Researcher: The target is a DUF1133 family protein from Enterobacter agglomerans: MMYFSPHNNFNNNCMLRTLEITWLQGRLKMWGRWSAINECPEAPDMFKKLLKRYVVTLNDLSNVLKKLKRIGCSKELESWMENMMRESQRSSLTFCTDEEGLAMDRVIASVLINDKPLRHLIERHYRDRVSMRDLADELNDNHPDWSYSTCRRRIKTWLSVAEYMLYQPMNDAFKLNSGRFYLNSEPVTD

The starting design is a 66-residue minibinder: MPPRKLSRREQIYLRLLIAIVLAKDDGVSSKELRREFKDFLESVEKKHPSKATRIIIRAIKKVLKE

Computed backbone of the complex, before any changes:
């Protein structure tokens, strides 16, 4: 990890506002889904087309779960669907174009080029969908002398720093497409 | 036995299940979906899929039979 210290950057001037955080996290979730598909090279074109075409709402997930229960599905599948519904509250599961995905990928790569641990953390949380709790568990496993509470604070701080670093470059990259993007991504309030 | 977290690849397959259900609700032919995904699903099954992947694949196949 670079000699970056989240503590040195923690003050009111370094914090994103709630609306900026929400917008950026929506971008990162969209990039994460796009990036994860590119790591499944055996998937047919129809798979990518379906994922790009459908906005998945909580109502859609609820209806899908009802249909799966009717045809008979395992308790494990029900639990995974319910977890997805909880994790996806307030967000659209819409896919971006390859052009948009590449643009976001370039921003992440350039901004975090010298911060591989922060980039890895962004990848784990947004591409691999690992929760902050599970990331803290992994950190605690690798540092058993740190309390879980300490690991939790460090994960939260490191993610916040990475998101702060990414906000303005990400916003700059998408100014020309903001109208279309707002219609097809997580809600952004003024 | 508590449900474990899905891997990234397993989450992708779960997302595919959801997309297939939604496509059928929009009127996409089950016959077309079965044809398009037959080889993919067989490929996944040949690679010794995880228990979670097998559960998701079985659900996809059930949805495609309807």
């Amino acid at each position: 990890m670079m000699y970056f210290s989240p503590h040195n950057n923690f003050n009111n001037n370094c914090m994103l506002r709630t609306l900026e955080i929400t917008w950026l996290q929506g971008r990162l979730k969209m990039w994460g889904r796009w990036s994860a598909i590119n790591e499944c090279p055996e998937a047919p074109d129809m798979f990518k087309k379906l994922l790009k075409r459908y906005v998945v709402t909580l109502n859609d997930l609820s209806n899908v779960l009802k249909k799966l229960k009717r045809i008979g599905c395992s308790k494990e599948l029900e639990s995974w669907m319910e977890n997805m519904m909880r994790e996806s509250q307030r967000s659209s599961l819409t896919f971006c174009t390859d052009e948009e995905g590449l643009a976001m990928d370039r921003v992440i790569a350039s901004v975090l080029i010298n911060d591989k641990p922060l980039r890895h953390l962004i990848e784990r949380h947004y591409r691999d969908r690992v929760s902050m709790r599970d990331l803290a568990d992994e950190l605690n496993d690798n540092h058993p002398d740190w309390s879980y509470s300490t690991c939790r604070r460090r994960i939260k701080t490191w993610l916040s720093v990475a998101e702060y670093m990414l906000y303005q470059p990400m916003n700059d990259a998408f100014k020309l497409n903001s109208g279309r993007f707002y219609l097809n991504s997580e809600p952004v309030t003024d | 036995m508590p449900p474990r977290k899905l891997s990234r690849r397993e989450q992708i397959y779960l997302r595919l299940l959801i997309a297939i259900v939604l496509a059928k609700d929009d009127g996409v032919s089950s016959k077309e979906l079965r044809r398009e995904f037959k080889d993919f699903l067989e490929s996944v099954e040949k690679k010794h899929p995880s228990k979670a992947t097998r559960i998701i694949i079985r659900a996809i196949k059930k949805v495609l039979k309807e």

How does it sit?

Modeller: All structures and binding effects here are computed, not measured. The binder's first helix lays I12, L14, L16, L17 and I18 against a hydrophobic surface that includes target F47, V64, L68 and M81. Its second helix brings F37 and F40 to target P44 and its neighbours, while its opening loop and third helix meet target W80.

Researcher: With that as the reference, what do R8P, Q11E and E36N do?

Modeller: Predicted affinity is higher, and this design becomes the reference. In the first helix, proline touches target R129, where arginine lay against target A36, R127 and D128. Binder Q11 only rested on target R129, but glutamate forms salt bridges with it and target R33, despite target E87 nearby. Binder position 36, in the second helix, still touches target M46. Charge pairing plausibly helps, though no edit is isolated.

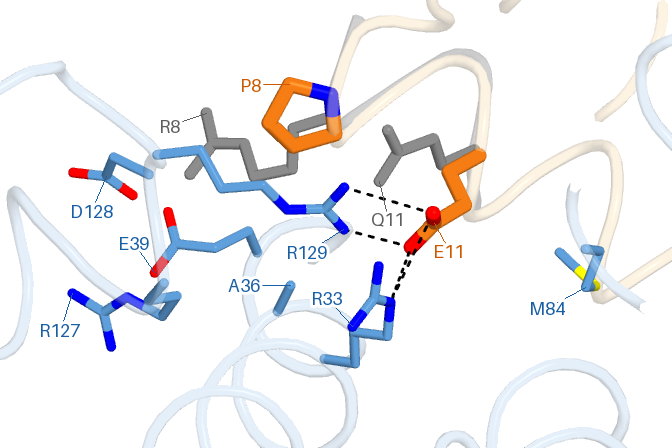
R8P and Q11E near target R33, D128 and R129, with old side chains gray, new ones orange and target residues blue. The close-ups each come from a single predicted structure, whose polar contacts are dashed; only those that persist from model to model count as bonds in the text.

Researcher: What about L6Y, R9A and F40M?

Modeller: They are predicted to destabilize the complex. The loop tyrosine keeps leucine's contact with target W80 and adds hydrogen bonds, but alanine gives up light contact with target C40 and E42. Methionine retains target P44 and F47 while losing target E42 and A43. That reduced coverage may contribute.

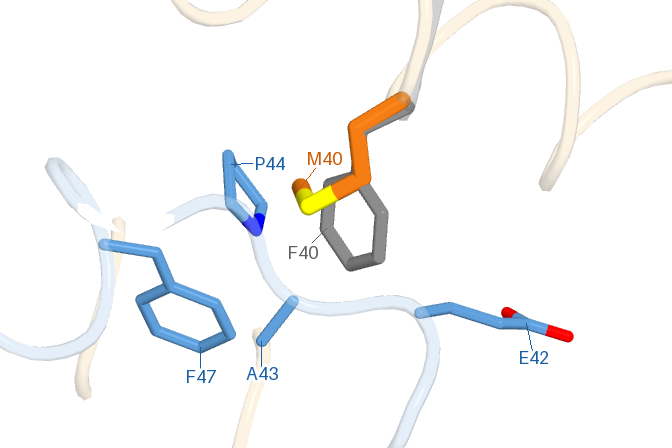
F40M beside target E42, A43, P44 and F47.

Researcher: And L17Q, in the first helix?

Modeller: Predicted affinity is about the same, so leucine stays. It touches target L68 and L77, whereas glutamine reaches only the former. This spot apparently tolerates a polar side chain of similar size.

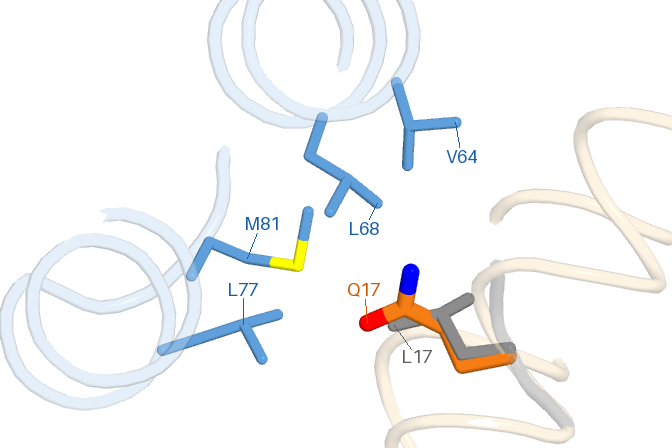
L17Q near target L68 and L77.

Researcher: What does F37M do?

Modeller: It leaves predicted affinity essentially unchanged and is not kept. The ring spans target P44, M46, F47 and L50, while methionine holds only target F47. The contacts don't explain why this costs so little.

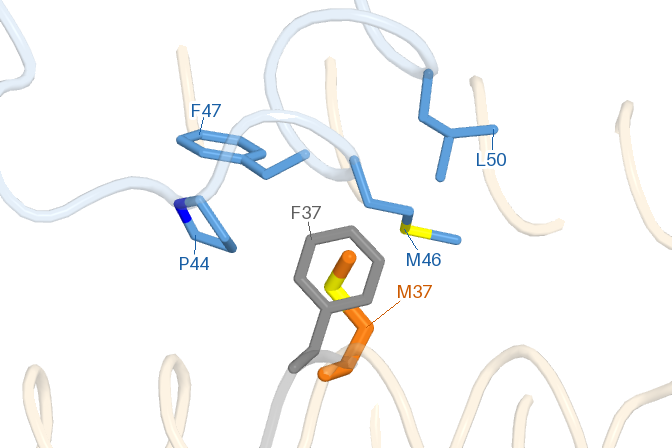
F37M with target P44, M46, F47 and L50.

Researcher: How does P8Y fare?

Modeller: Predicted affinity is lower than the reference's. Tyrosine keeps proline's contact with target R129 and adds target G32, R33, Y126 and R127. However, binder R15 loses its hydrogen bond to the backbone of target R33 and lies near that residue's positive charge. The bulky ring may disturb its neighbours.

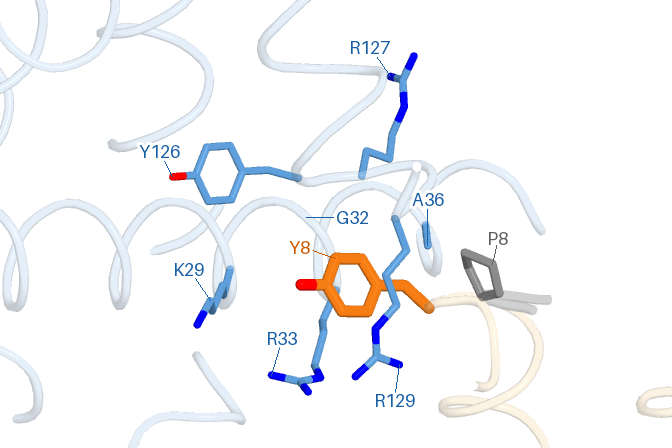
P8Y among target G32, R33, Y126, R127 and R129.

Researcher: And P8G?

Modeller: This edit is also predicted to destabilize the complex. Glycine only grazes target R129, and binder R15 loses the same bond, although F37M loses it without evident cost. With both larger and smaller residues falling short, proline's compact, rigid ring may be what suits this early part of the helix.

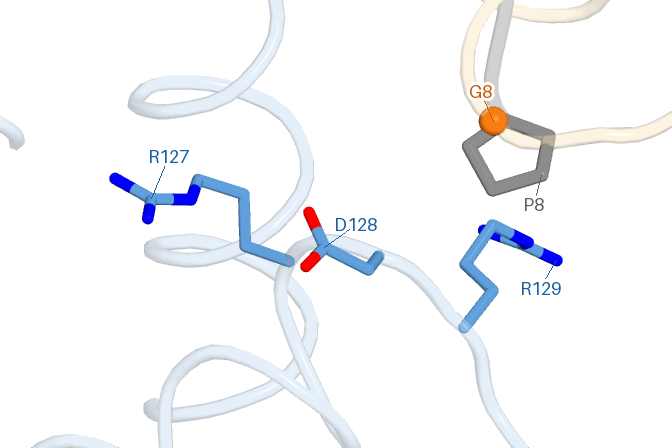
P8G near target R127, D128 and R129.

Researcher: What happens with I18Y, in the first helix?

Modeller: It is predicted to stabilize the complex, and joins the reference. Isoleucine contacts target V56, L61, V64 and M81. Tyrosine gives up the last, adds target Y54 and D60, and hydrogen-bonds to the backbone of target V55 and T57. Its ring probably preserves hydrophobic packing while its hydroxyl satisfies backbone polar groups.

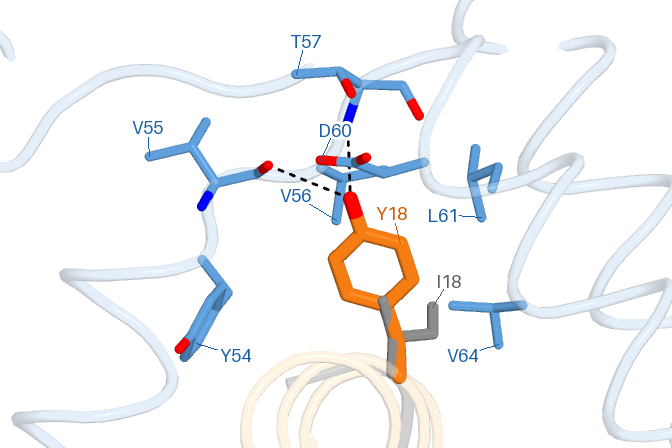
I18Y among target Y54, V55, V56, T57, D60, L61 and V64.

Researcher: What about Y18I, A59Q and E66Q together?

Modeller: Predicted affinity is lower. Isoleucine touches target M81 and M84 but forfeits tyrosine's hydrogen bonds. In the third helix, binder A59 only brushes target C73 and L77; glutamine settles against both and target L68, and bonds to the backbone of target G72. The binder's terminal residue touches target I71 either way. Given the result for I18Y alone, losing tyrosine is the likely cause.

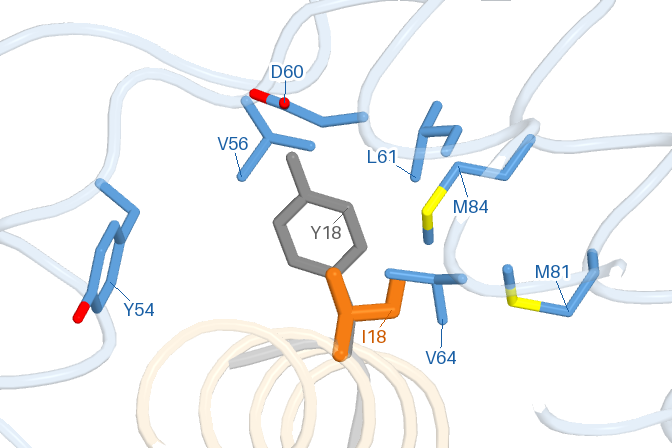
Y18I with target V56, L61, V64, M81 and M84.

Researcher: And V44A, in the second helix?

Modeller: The design has lower predicted affinity. Neither side chain makes lasting contact with the target, so the interface offers no explanation. Valine might support the binder's own fold.

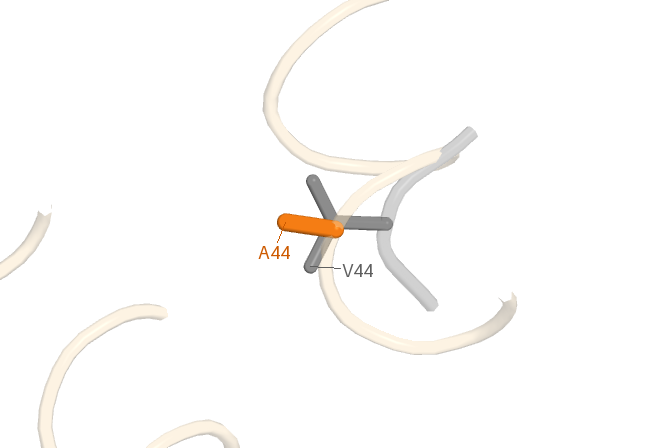
V44A, with no target residue close enough to draw.

Researcher: How do Y18I, S30L and A59Q compare with the reference?

Modeller: Together they are predicted to destabilize the complex. Binder position 30, in the second helix, stays off the target. Glutamine again gains contacts around target C73, and isoleucine again lacks the bonds to target V55 and T57. That loss seems to outweigh anything gained.

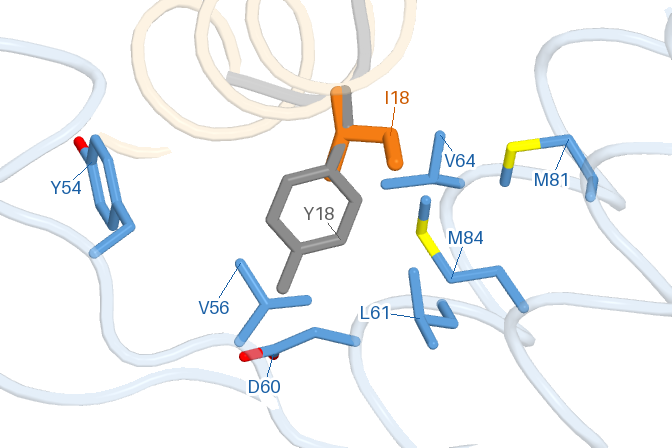
Y18I near target Y54, V56, L61 and M81.

Researcher: What do A23M, D25R and K47N give?

Modeller: Lower predicted affinity. In the first helix, methionine adds target L50 to alanine's contact with target Y54, and D25R trades a salt bridge with target K67 for one with target D60. In the second, K47N removes the bridge to target E42. Binder D26 also loses its bridge to target R53. Disrupted charge pairing may be responsible, but the edits cannot be separated.

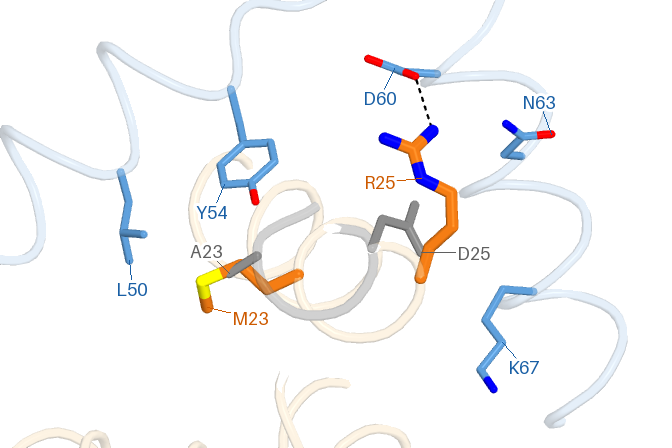
A23M and D25R with target L50, Y54, D60 and K67.

Researcher: And K38E?

Modeller: Predicted affinity barely moves, and the reference stands. Neither residue at this second-helix position engages the target, which probably explains why reversing the charge is tolerated.

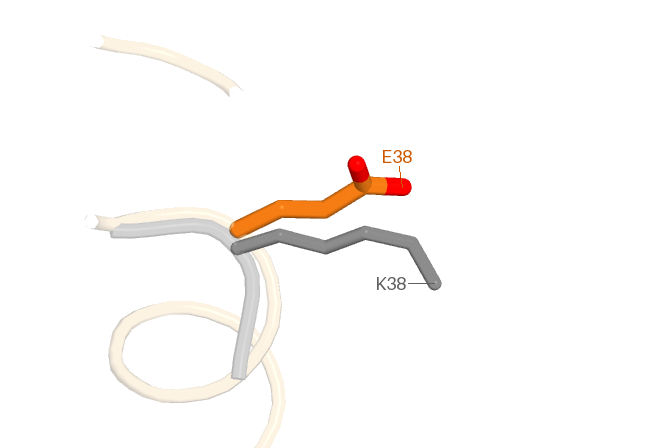
K38E, with no target residue near enough to show.

Researcher: What about combining V44A, K51R and A59Q?

Modeller: The design is about level with the reference in predicted affinity and is not adopted. Binder position 44 remains off the interface, K51R preserves the third helix's salt bridge to target E76, and glutamine makes its added contacts around target C73. Since V44A alone is unfavorable, one or both of the other edits may compensate.

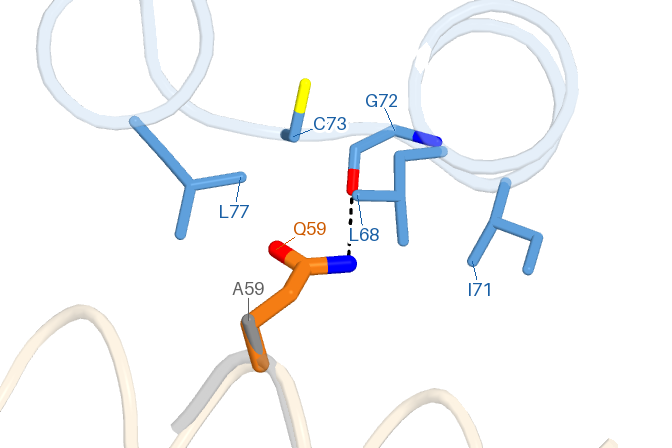
A59Q beside target L68, G72, C73 and L77.

Researcher: How do P8R, E11Q and S43D fare?

Modeller: Predicted affinity comes out lower. Arginine returns to target A36 and R127, leaving proline's contact with target R129. Glutamine hydrogen-bonds to target R129 but replaces neither of glutamate's salt bridges. In the second helix, aspartate loses serine's faint contact with target E42 and could repel it. This supports binder P8 and E11 as a pair, though S43D clouds the comparison.

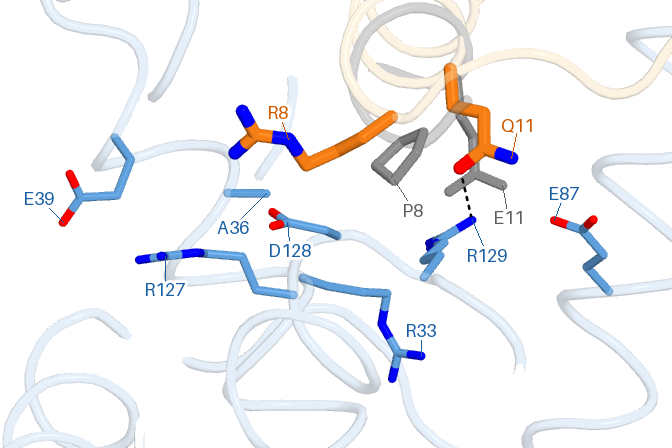
P8R and E11Q near target R33, A36, R127, D128 and R129.

Researcher: What does L14M do in the first helix?

Modeller: It is predicted to destabilize the complex. Methionine keeps leucine's contacts with target W80, M81 and M84 and adds target L77, so lost contact is no explanation. Leucine's branched, less flexible shape may simply fit better.

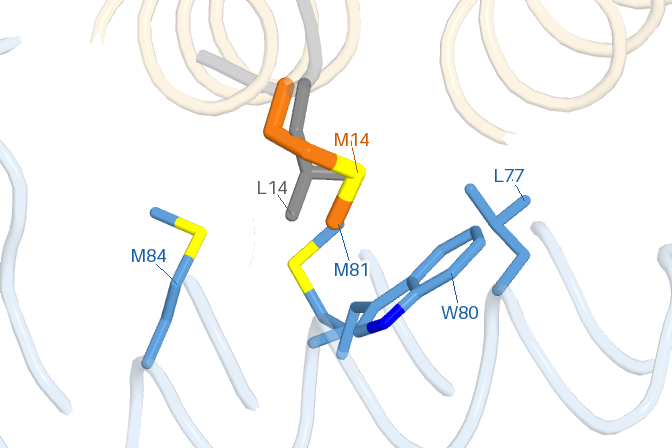
L14M among target L77, W80, M81 and M84.

Researcher: And S43R?

Modeller: There is little change in predicted affinity, so serine stays. Where serine skims target E42, arginine forms a salt bridge and bonds to its backbone, but binder F40 loses contact with that residue. These effects may cancel.

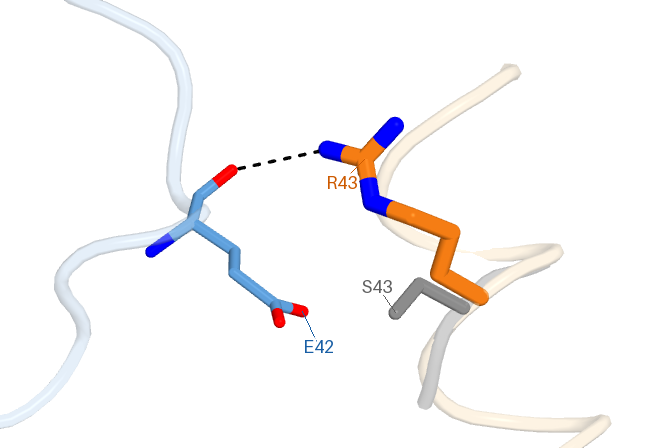
S43R beside target E42.

Researcher: What about R4D, L14H and K47H?

Modeller: Predicted affinity is far lower. R4D preserves the loop's hydrogen bond to target W80, which uses the binder's backbone. L14H keeps target W80 but loses target M81 and M84, and K47H breaks the salt bridge to target E42. A polar ring in a hydrophobic patch and a lost charge pair are both plausible causes, though neither is isolated.

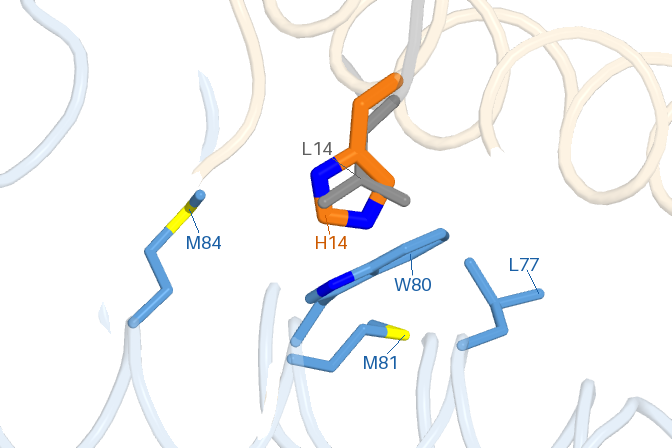
L14H with target L77, W80, M81 and M84.

Researcher: Which design is best overall?

Modeller: The one carrying R8P, Q11E, I18Y and E36N, with a confidently modelled interface and far higher predicted affinity than the start: MPPRKLSPREEIYLRLLYAIVLAKDDGVSSKELRRNFKDFLESVEKKHPSKATRIIIRAIKKVLKE

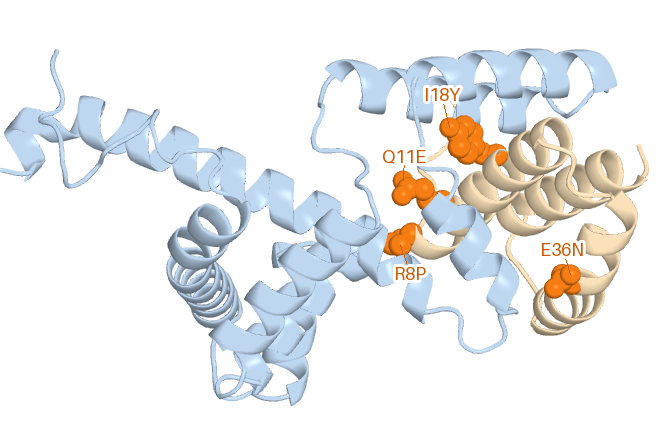
The final complex, with the target pale blue, the binder pale orange and side chains that differ from the start as orange spheres.

Researcher: What does this target want from a binder?

Modeller: The predictions favor a first helix with a hydrophobic face and well-placed polar groups. The clearest preferences on the binder are proline at 8, leucine at 14 against target W80, M81 and M84, and tyrosine at 18 reaching the backbone of target V55 and T57. Less certainly, because the evidence comes from combined edits, they favor glutamate at 11 facing target R33 and R129, phenylalanine at 40, and binder D25 and K47 paired with target K67 and E42.

The predictions tolerate L17Q, F37M, K38E and S43R without rewarding them. They disfavor tyrosine or glycine at binder position 8, methionine and probably histidine at 14, isoleucine at 18, and V44A on its own. Extra contacts alone do not ensure higher predicted affinity.